Client: The site on this SCP domain-containing protein from Lymnaea stagnalis sets a strand beside a helical surface that mixes greasy and charged side chains. How does an 89-residue minibinder cover the greasy parts without stranding the charges?

The target is: MHYYAALVLIVITGLTTAALPDQAKKMFLSKHNKARDVAHVPHLAWSAALETYARNWGHKCLWKHSKGPYGENIYSSSHKTNELETLARSATDMWLAEKPRGIHYVNMVRKAYKHVGCAIVHCSNAHLNNFVICDYSG

The starting binder is: MKFIFTFNGEEIEIETDTPEKPINKPEKNKEVVYGEVLVEGETKEEKKEQFKERVEAKVKILKEKGVKKAVFVVTDPETGETKEVFVKL

Here is the predicted structure of the unmutated complex.
């Protein structure tokens, strides 16, 4: 009896959770790491695992924190756009506006954190058309 | 402008240089930015100052970017109670 397990190579393009484009990723990193230079703390490195975690949480389309083991900043806006670099800039600018004591700024510059990963999710709920999540770990 | 809301059974009043009153909910078909504001002070006075400081900083940034409406979700981390504050910029 010959059994052939057919390996189905499914090429998934544009229909699954998309990775963050390089320009948006660079904007998130640049904003964090410029602020960390000012705060005299080491740069964050990007974590694909944190990006995936943020993306999976974002796809629940709930204006809530994930309550996982990570530091977390959230932001949203209602206008329809695919300008992901601009969304990354707007989110990080709003978090940085809490300098020096607000938790969103503190998460961006906390010395104990070494990694960041972010996602931007487009939800059908108008309040979350552009849902931005960054997660942080040591 | 003056924001008045109830938080943990207390009225919190914030005054800014923005001339318009807060709105109760976003208007349709216009950009609305959602921001989180945590209020972590130990006393009523500290909570009011944190709220004022954090909201005013966010309003300044949003006005510079041309955003016309915002919703700030104010959270007391001790109780988990939240309040939405609607602002026309």
């Amino acid at each position: 009896m010959h059994y052939y397990a057919a390996l189905v190579l499914i090429v998934i393009t544009g229909l699954t959770t998309a990775a963050l484009p390089d320009q948006a990723k660079k904007m998130f990193l640049s904003k964090h790491n410029k602020a960390r230079d000012v705060a005299h703390v080491p740069h964050l490195a990007w974590s694909a695992a944190l990006e995936t975690y943020a993306r999976n949480w974002g796809h629940k389309c709930l204006w809530k924190h994930s309550k996982g083991p990570y530091g977390e900043n959230i932001y949203s806006s209602s206008h329809k756009t695919n300008e992901l670099e601009t969304l990354a800039r707007s989110a990080t600018d709003m978090w940085l506006a809490e300098k020096p004591r607000g938790i969103h700024y503190v998460n961006m510059v906390r010395k104990a954190y070494k990694h960041v990963g972010c996602a931007i999710v487009h939800c059908s709920n108008a309040h979350l058309n552009n849902f931005v999540i960054c997660d942080y770990s040591g | 402008m003056k924001f008045i809301f109830t938080f943990n059974g207390e009225e919190i009043e914030i005054e800014t240089d923005t001339p318009e009153k807060p709105i109760n909910k976003p208007e349709k078909n216009k950009e609305v930015v959602y921001g989180e504001v945590l209020v972590e002070g130990e006393t009523k006075e500290e909570k009011k100052e944190q709220f004022k400081e954090r909201v005013e900083a966010k309003v300044k940034i949003l006005k510079e970017k041309g955003v016309k409406k915002a919703v700030f979700v104010v959270t007391d981390p001790e109780t988990g109670e939240t309040k939405e504050v609607f602002v026309k910029l």

Consultant: Every structure and binding change here is computed, not measured. The binder's third strand pairs with the target's backbone at S76 and S78, while its first helix lies across target D93, M94, A97 and E98. Swaps are always in the binder, and each variant is compared with the parent, the best design so far.

Client: Binder G35, in that strand, grazes target W63 and M94, and E53, in the helix, salt-bridges target R101. I'm curious whether G35Q with E53M holds the target more firmly.

Consultant: Yes, more firmly, by prediction, so this becomes the parent. Q35 rests against target Y75 and M94, while M53 makes no lasting contact. Filling the space glycine leaves may help, though the swaps aren't separated.

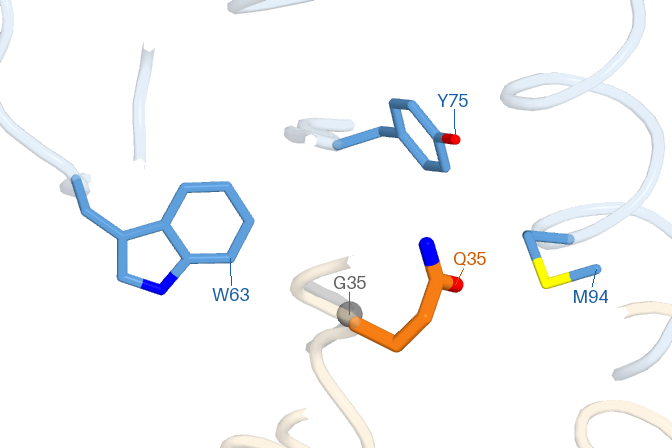
G35Q near target W63, Y75 and M94, with the old side chain gray, the new one orange and target residues blue. Each close-up shows one of several predicted models, with close polar atoms joined by dashes; the description keeps to bonds found in a majority of the models.

Client: Binder L38 leans on target I103, and L62 on target M94. I'm planning L38V with L62A. What happens to binding?

Consultant: Predicted binding decreases. V38 still reaches I103, but A62 hardly meets M94. Shorter side chains probably cover these hydrophobic spots less well.

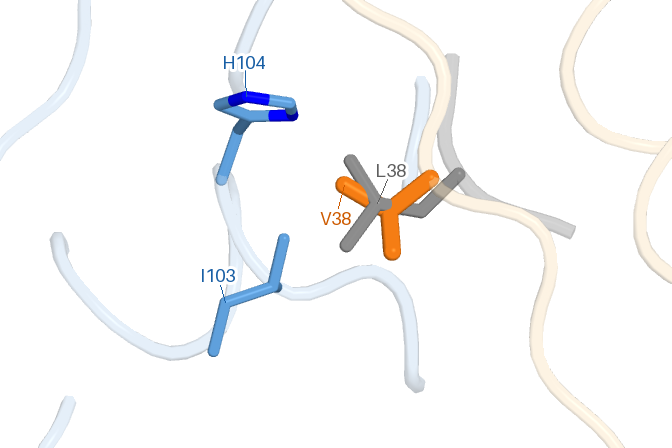
L38V near target I103 and H104.

Client: Binder Y34 contacts target W63, S76 and H127, and Q50 brushes target R101. Which binds more tightly, the Y34K, Q50N variant or the parent?

Consultant: The parent, by a wide predicted margin. The variant has no reliable placement, so contacts can't tell us which swap matters.

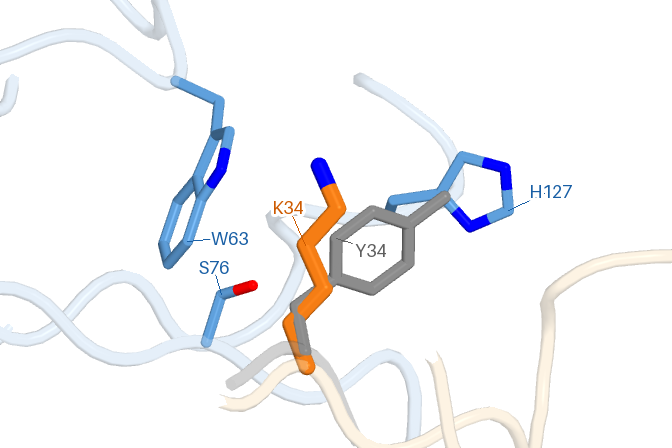
Y34K laid onto the parent's pose, near target W63, S76 and H127.

Client: Binder Q50 and A57 only skim target R101 and A97, respectively. Does Q50E with A57V leave binding unchanged?

Consultant: No, computed binding goes down. E50 salt-bridges R101 and V57 meets A97, but binder Y34 loses its packing against target S76, and binder R54 against target E98. Perhaps the extra bulk shifts the fit.

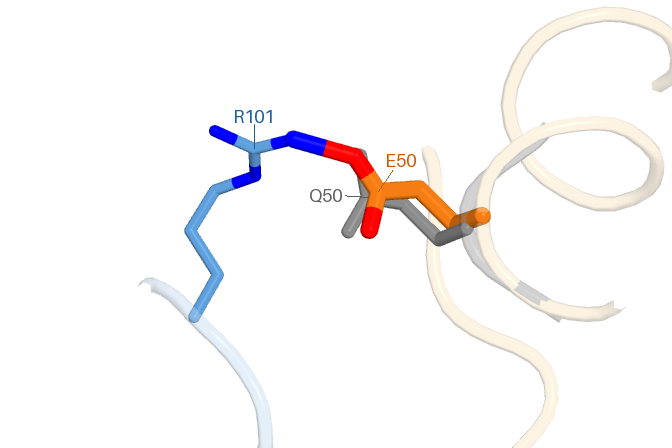
Q50E near target R101.

Client: Binder E31 touches target H79, Q35 touches Y75 and M94, and L38 touches I103. Binder K58 lies on target M94 and E98, hydrogen-bonding the former's backbone and salt-bridging the latter. Should I prioritize E31D, Q35G, L38E and K58I together?

Consultant: No, predicted binding falls sharply, with no dependable pose. Isoleucine cannot make lysine's polar bonds and glutamate is a poor partner for I103, but no single cause is established.

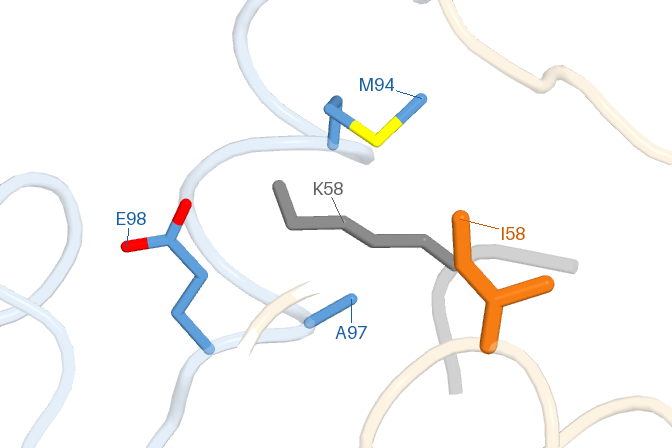
K58I near target M94, A97 and E98.

Client: Binder Y34 hydrogen-bonds target H127, Q50 grazes R101, K65 salt-bridges D93, and K83 has no regular target partner. So if I introduce Y34F, Q50L, K65D and K83I, does binding go down?

Consultant: Yes, it drops steeply in the prediction, and the placement is uncertain. Repulsion between binder D65 and target D93 is one plausible contributor.

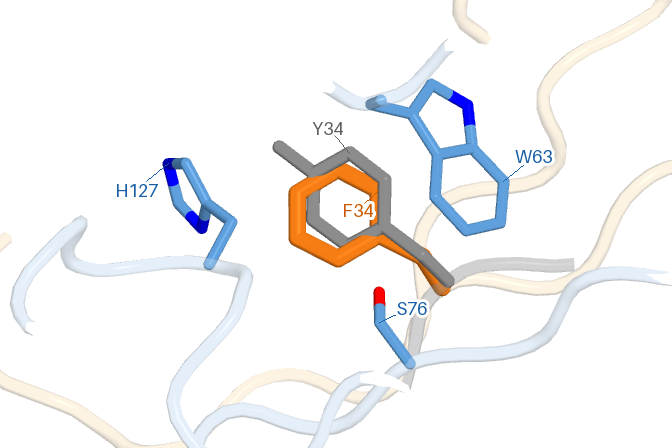
Y34F laid onto the parent's pose, near target W63, S76 and H127.

Client: Back to binder L38, on target I103, and K58, bonded to target M94 and E98. Does L38A with K58M give a firmer hold?

Consultant: No, a weaker one is predicted, in a different pose. A38 now touches target W63, and M58 keeps only the packing against M94. Methionine mimics lysine's greasy stem but lacks its polar tip, which may matter here.

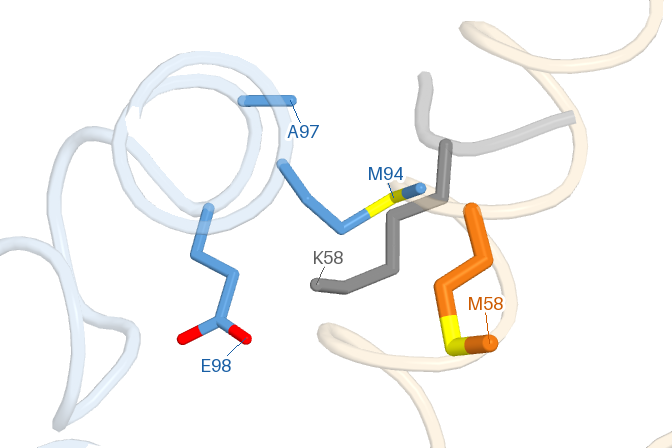
K58M near target M94, A97 and E98.

Client: In the binder's helix, R54 rests on target E98 and A57 skims target A97. What happens with R54Y and A57W?

Consultant: Expected binding decreases greatly, and no trustworthy pose emerges. Tryptophan may be too large for the space opposite A97, though its effect isn't isolated.

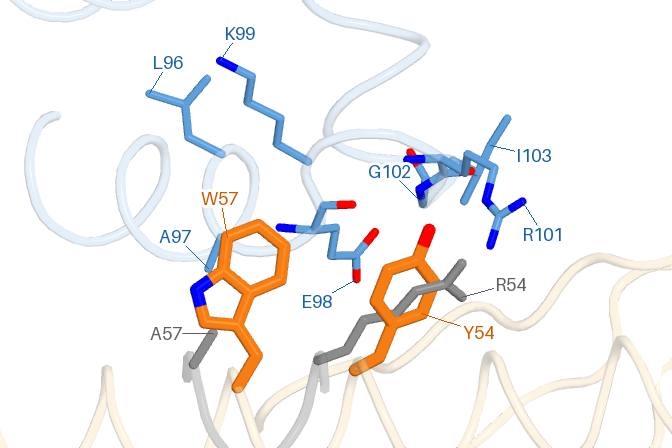
R54Y and A57W laid onto the parent's pose, near target A97, E98, R101 and G102.

Client: Take the same binder pair, L38 on target I103 and K58 on target M94 and E98. Which binds more tightly, L38A with K58Q or the parent?

Consultant: The parent, by far, as modelled. The pose changes, A38 has no stable contact, and Q58 merely lies against M94. With L38A shared, glutamine appears to serve even less well than methionine, so polarity alone seems insufficient.

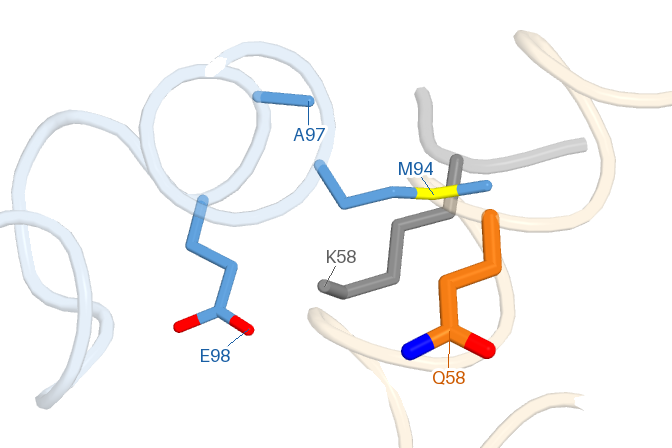
K58Q near target M94, A97 and E98.

Client: Binder Q35 touches target Y75 and M94, and I61 also touches M94. Binder E40, in a loop, brushes target R101 through I103, and Q50 brushes R101. Does combining Q35A, E40D, Q50V and I61E leave binding unchanged?

Consultant: No, predicted binding goes far down, without a settled pose. Trimming position 35 and putting an acid beside target M94 could both spoil that hydrophobic patch.

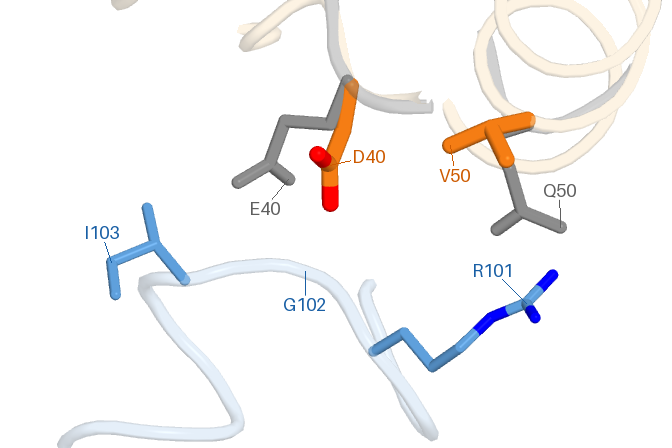
E40D and Q50V laid onto the parent's pose, near target R101, G102 and I103.

Client: Binder Q35 and I61 share target M94, Q50 grazes target R101, and M53 has no steady partner. Should I prioritize Q35M, Q50N, M53E and I61K?

Consultant: No, computed binding falls. N50 hydrogen-bonds R101, E53 salt-bridges it, and K61 lies on target D93 and M94. M35 keeps M94 but loses target Y75. That loss, or a charge beside M94, may outweigh the gains.

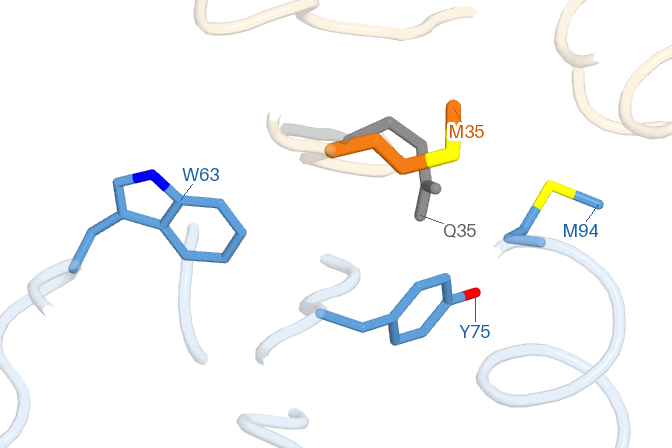
Q35M near target W63, Y75 and M94.

Client: Binder E40 skims target R101 through I103, and L62 sits on target M94. So with E40L and L62V, does binding go down?

Consultant: Yes, the predicted drop is large, and the binder's position is unclear. Valine may fall short of M94, or the loop may need its glutamate.

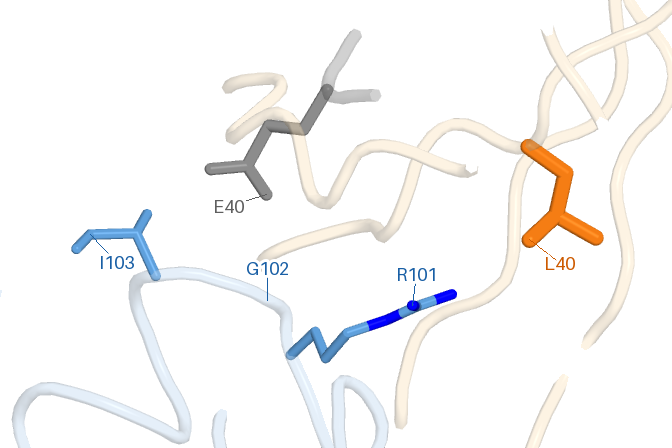
E40L laid onto the parent's pose, near target R101, G102 and I103.

Client: Binder Y34 contacts target W63, S76 and H127, while A57 grazes target A97. Would Y34V with A57V hold more firmly?

Consultant: No, less firmly, by prediction. V34 keeps those partners and the backbone pairing but loses the hydrogen bond to H127, and V57 presses on A97. Both variants carrying A57V fare worse, hinting that room there is limited.

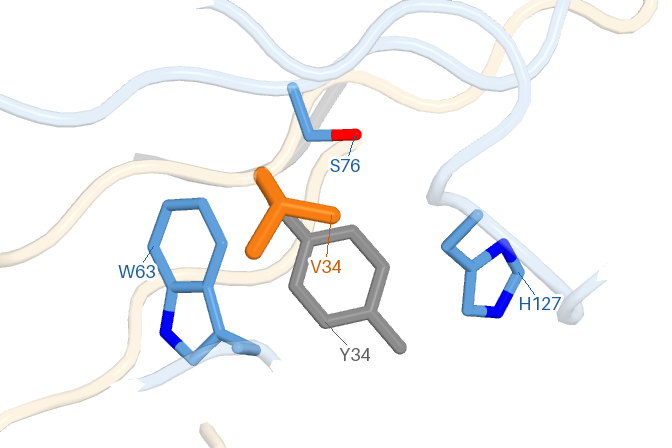
Y34V near target W63, S76 and H127.

Client: Now I'm planning E40A with L62V, again changing the binder's light touch on target R101 through I103 and its packing against M94. What happens?

Consultant: Predicted binding decreases sharply, with no credible pose. Alanine and leucine at 40 give similar results, which casts suspicion on the shared L62V, although both variants also lose the glutamate.

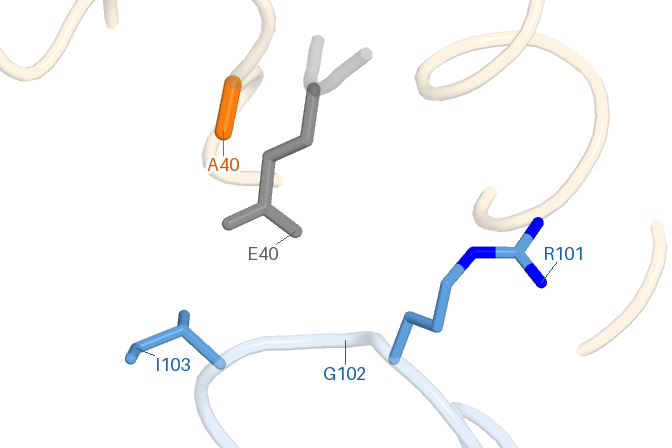
E40A near target R101, G102 and I103.

Client: Binder K30 brushes target S78, and V32 pairs with it through the backbone. Binder Q50 skims target R101 and L62 covers M94. Which binds more tightly, the parent or K30E, V32I, Q50M and L62R combined?

Consultant: The parent, by a large computed margin, and the variant can't be placed reliably. Arginine may suit M94 poorly, but the other swaps cloud that reading.

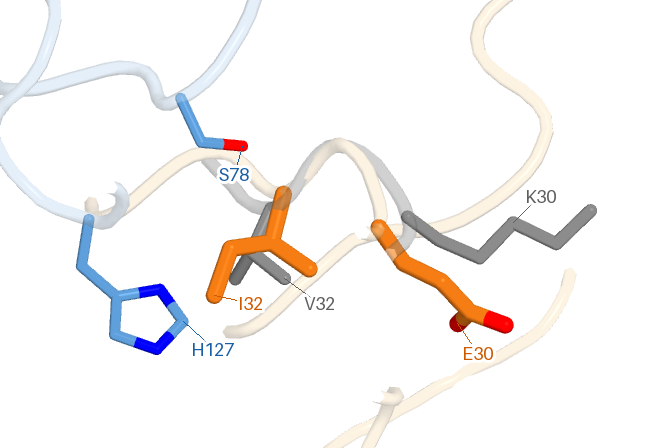
K30E and V32I near target S78 and H127.

Client: Binder E40 grazes target R101 through I103, and I61 lies on target M94. Does E40M with I61F leave binding unchanged?

Consultant: No, modelled binding plunges, and the pose is unresolved. The ring could crowd M94, though every variant replacing E40 has lost its pose.

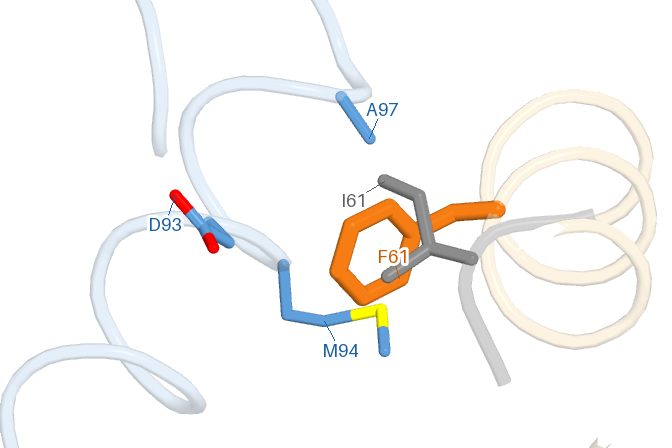
I61F near target D93, M94 and A97.

Client: Binder Y34 touches target W63, S76 and H127, Q50 grazes R101, R54 rests on E98, and I61 on M94. Should I prioritize Y34K, Q50L, R54F and I61V?

Consultant: Yes, predicted binding rises greatly, making this the parent. K34 keeps W63 and the S76 pairing, L50 lies against R101, F54 spans target E98 and G102, and V61 holds M94. Binder A57 also settles onto target A97. The helix probably fits more snugly. Y34K and Q50L each appeared in much poorer variants, so context seems to matter.

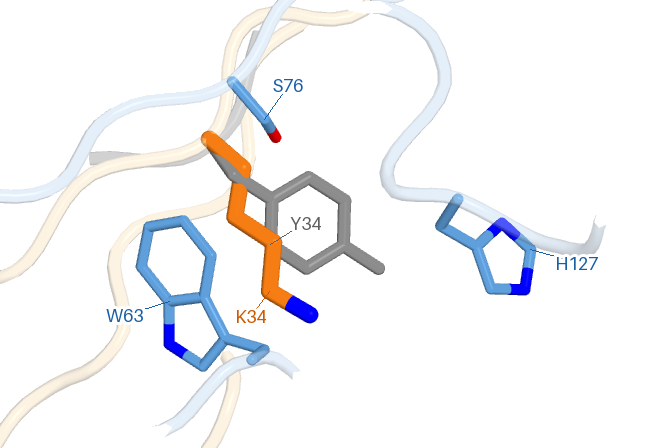
Y34K near target W63, S76 and H127.

Client: Binder F54 covers target E98 and G102, and V61 touches target M94. So if I introduce F54V and V61I, does binding go down?

Consultant: Yes, it drops in the prediction, despite new backbone hydrogen bonds to target R101 and I103. I61 keeps M94, but V54 loses G102, and binder A57 and K65 lose packing against target A97 and D93. That suggests the ring at 54, the smaller residue at 61, or both help seat the helix.

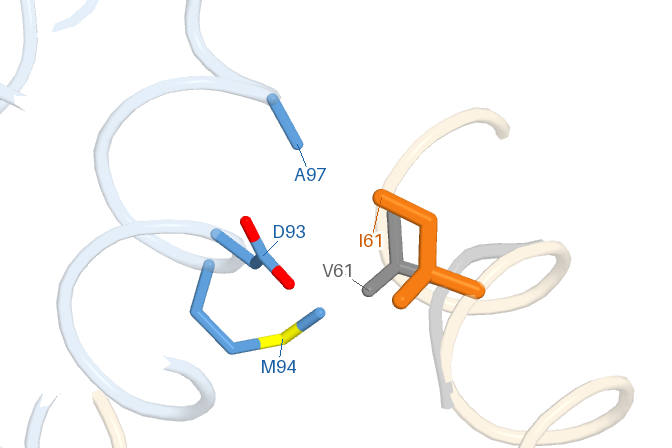
V61I near target D93, M94 and A97.

Client: Binder M53 lacks a steady contact, while K58 bonds to target M94's backbone and salt-bridges E98. Does M53E with K58H give a firmer hold?

Consultant: Yes, firmer, as computed, so both swaps stay. E53 regains its salt bridge to target R101, which binder F54 now touches too, although binder E46 loses its own bridge there. H58 keeps the packing and backbone bond, and hydrogen-bonds E98. Histidine apparently preserves lysine's polar role, though the credit can't be divided.

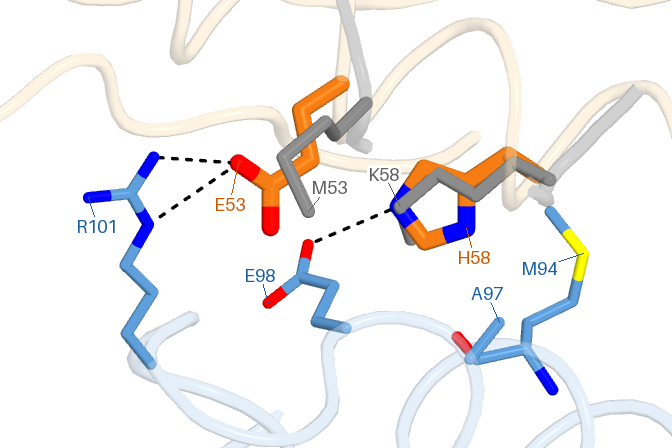
K58H and M53E near target M94, A97, E98 and R101.

Client: Which design comes out best, and what does this target want?

Consultant: That one, with a confidently modelled interface and predicted binding far above the start. It carries Y34K, G35Q, Q50L, R54F, K58H and I61V.

Its sequence is: MKFIFTFNGEEIEIETDTPEKPINKPEKNKEVVKQEVLVEGETKEEKKELFKEFVEAHVKVLKEKGVKKAVFVVTDPETGETKEVFVKL

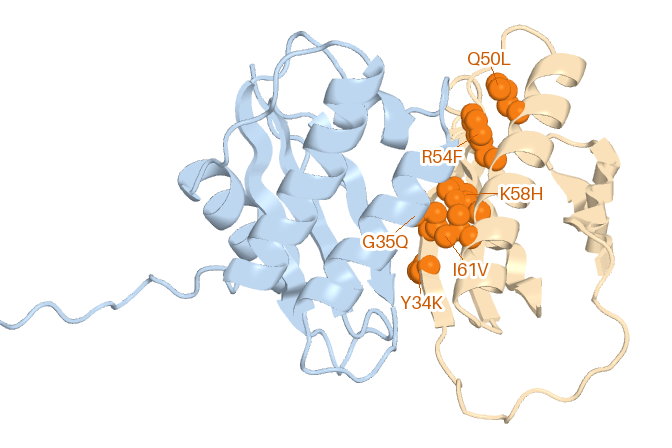
The whole final complex, target pale blue and binder pale orange, with side chains that differ from the start as orange spheres.

Consultant: The predictions favor a binder strand whose positions 32 and 34 pair with target S78 and S76, with E36 hydrogen-bonding target H65 and H104, and leucine at 38 against target I103. Around target M94 they favor glutamine at binder 35, valine at 61 and leucine at 62, plus a hydrogen-bond donor at 58, histidine or lysine, that also reaches target E98. Further along, binder L50 and F54 cover target R101 and G102, and small A57 faces target A97. Binder E53 and K65 complement the charges of target R101 and D93.

They disfavor shortening binder 38 or 62, enlarging 57, putting charge or a ring at 61, reversing the charge at 65, and replacing E40. Since the swaps come in groups, these are tendencies, and an added salt bridge alone doesn't guarantee better predicted binding.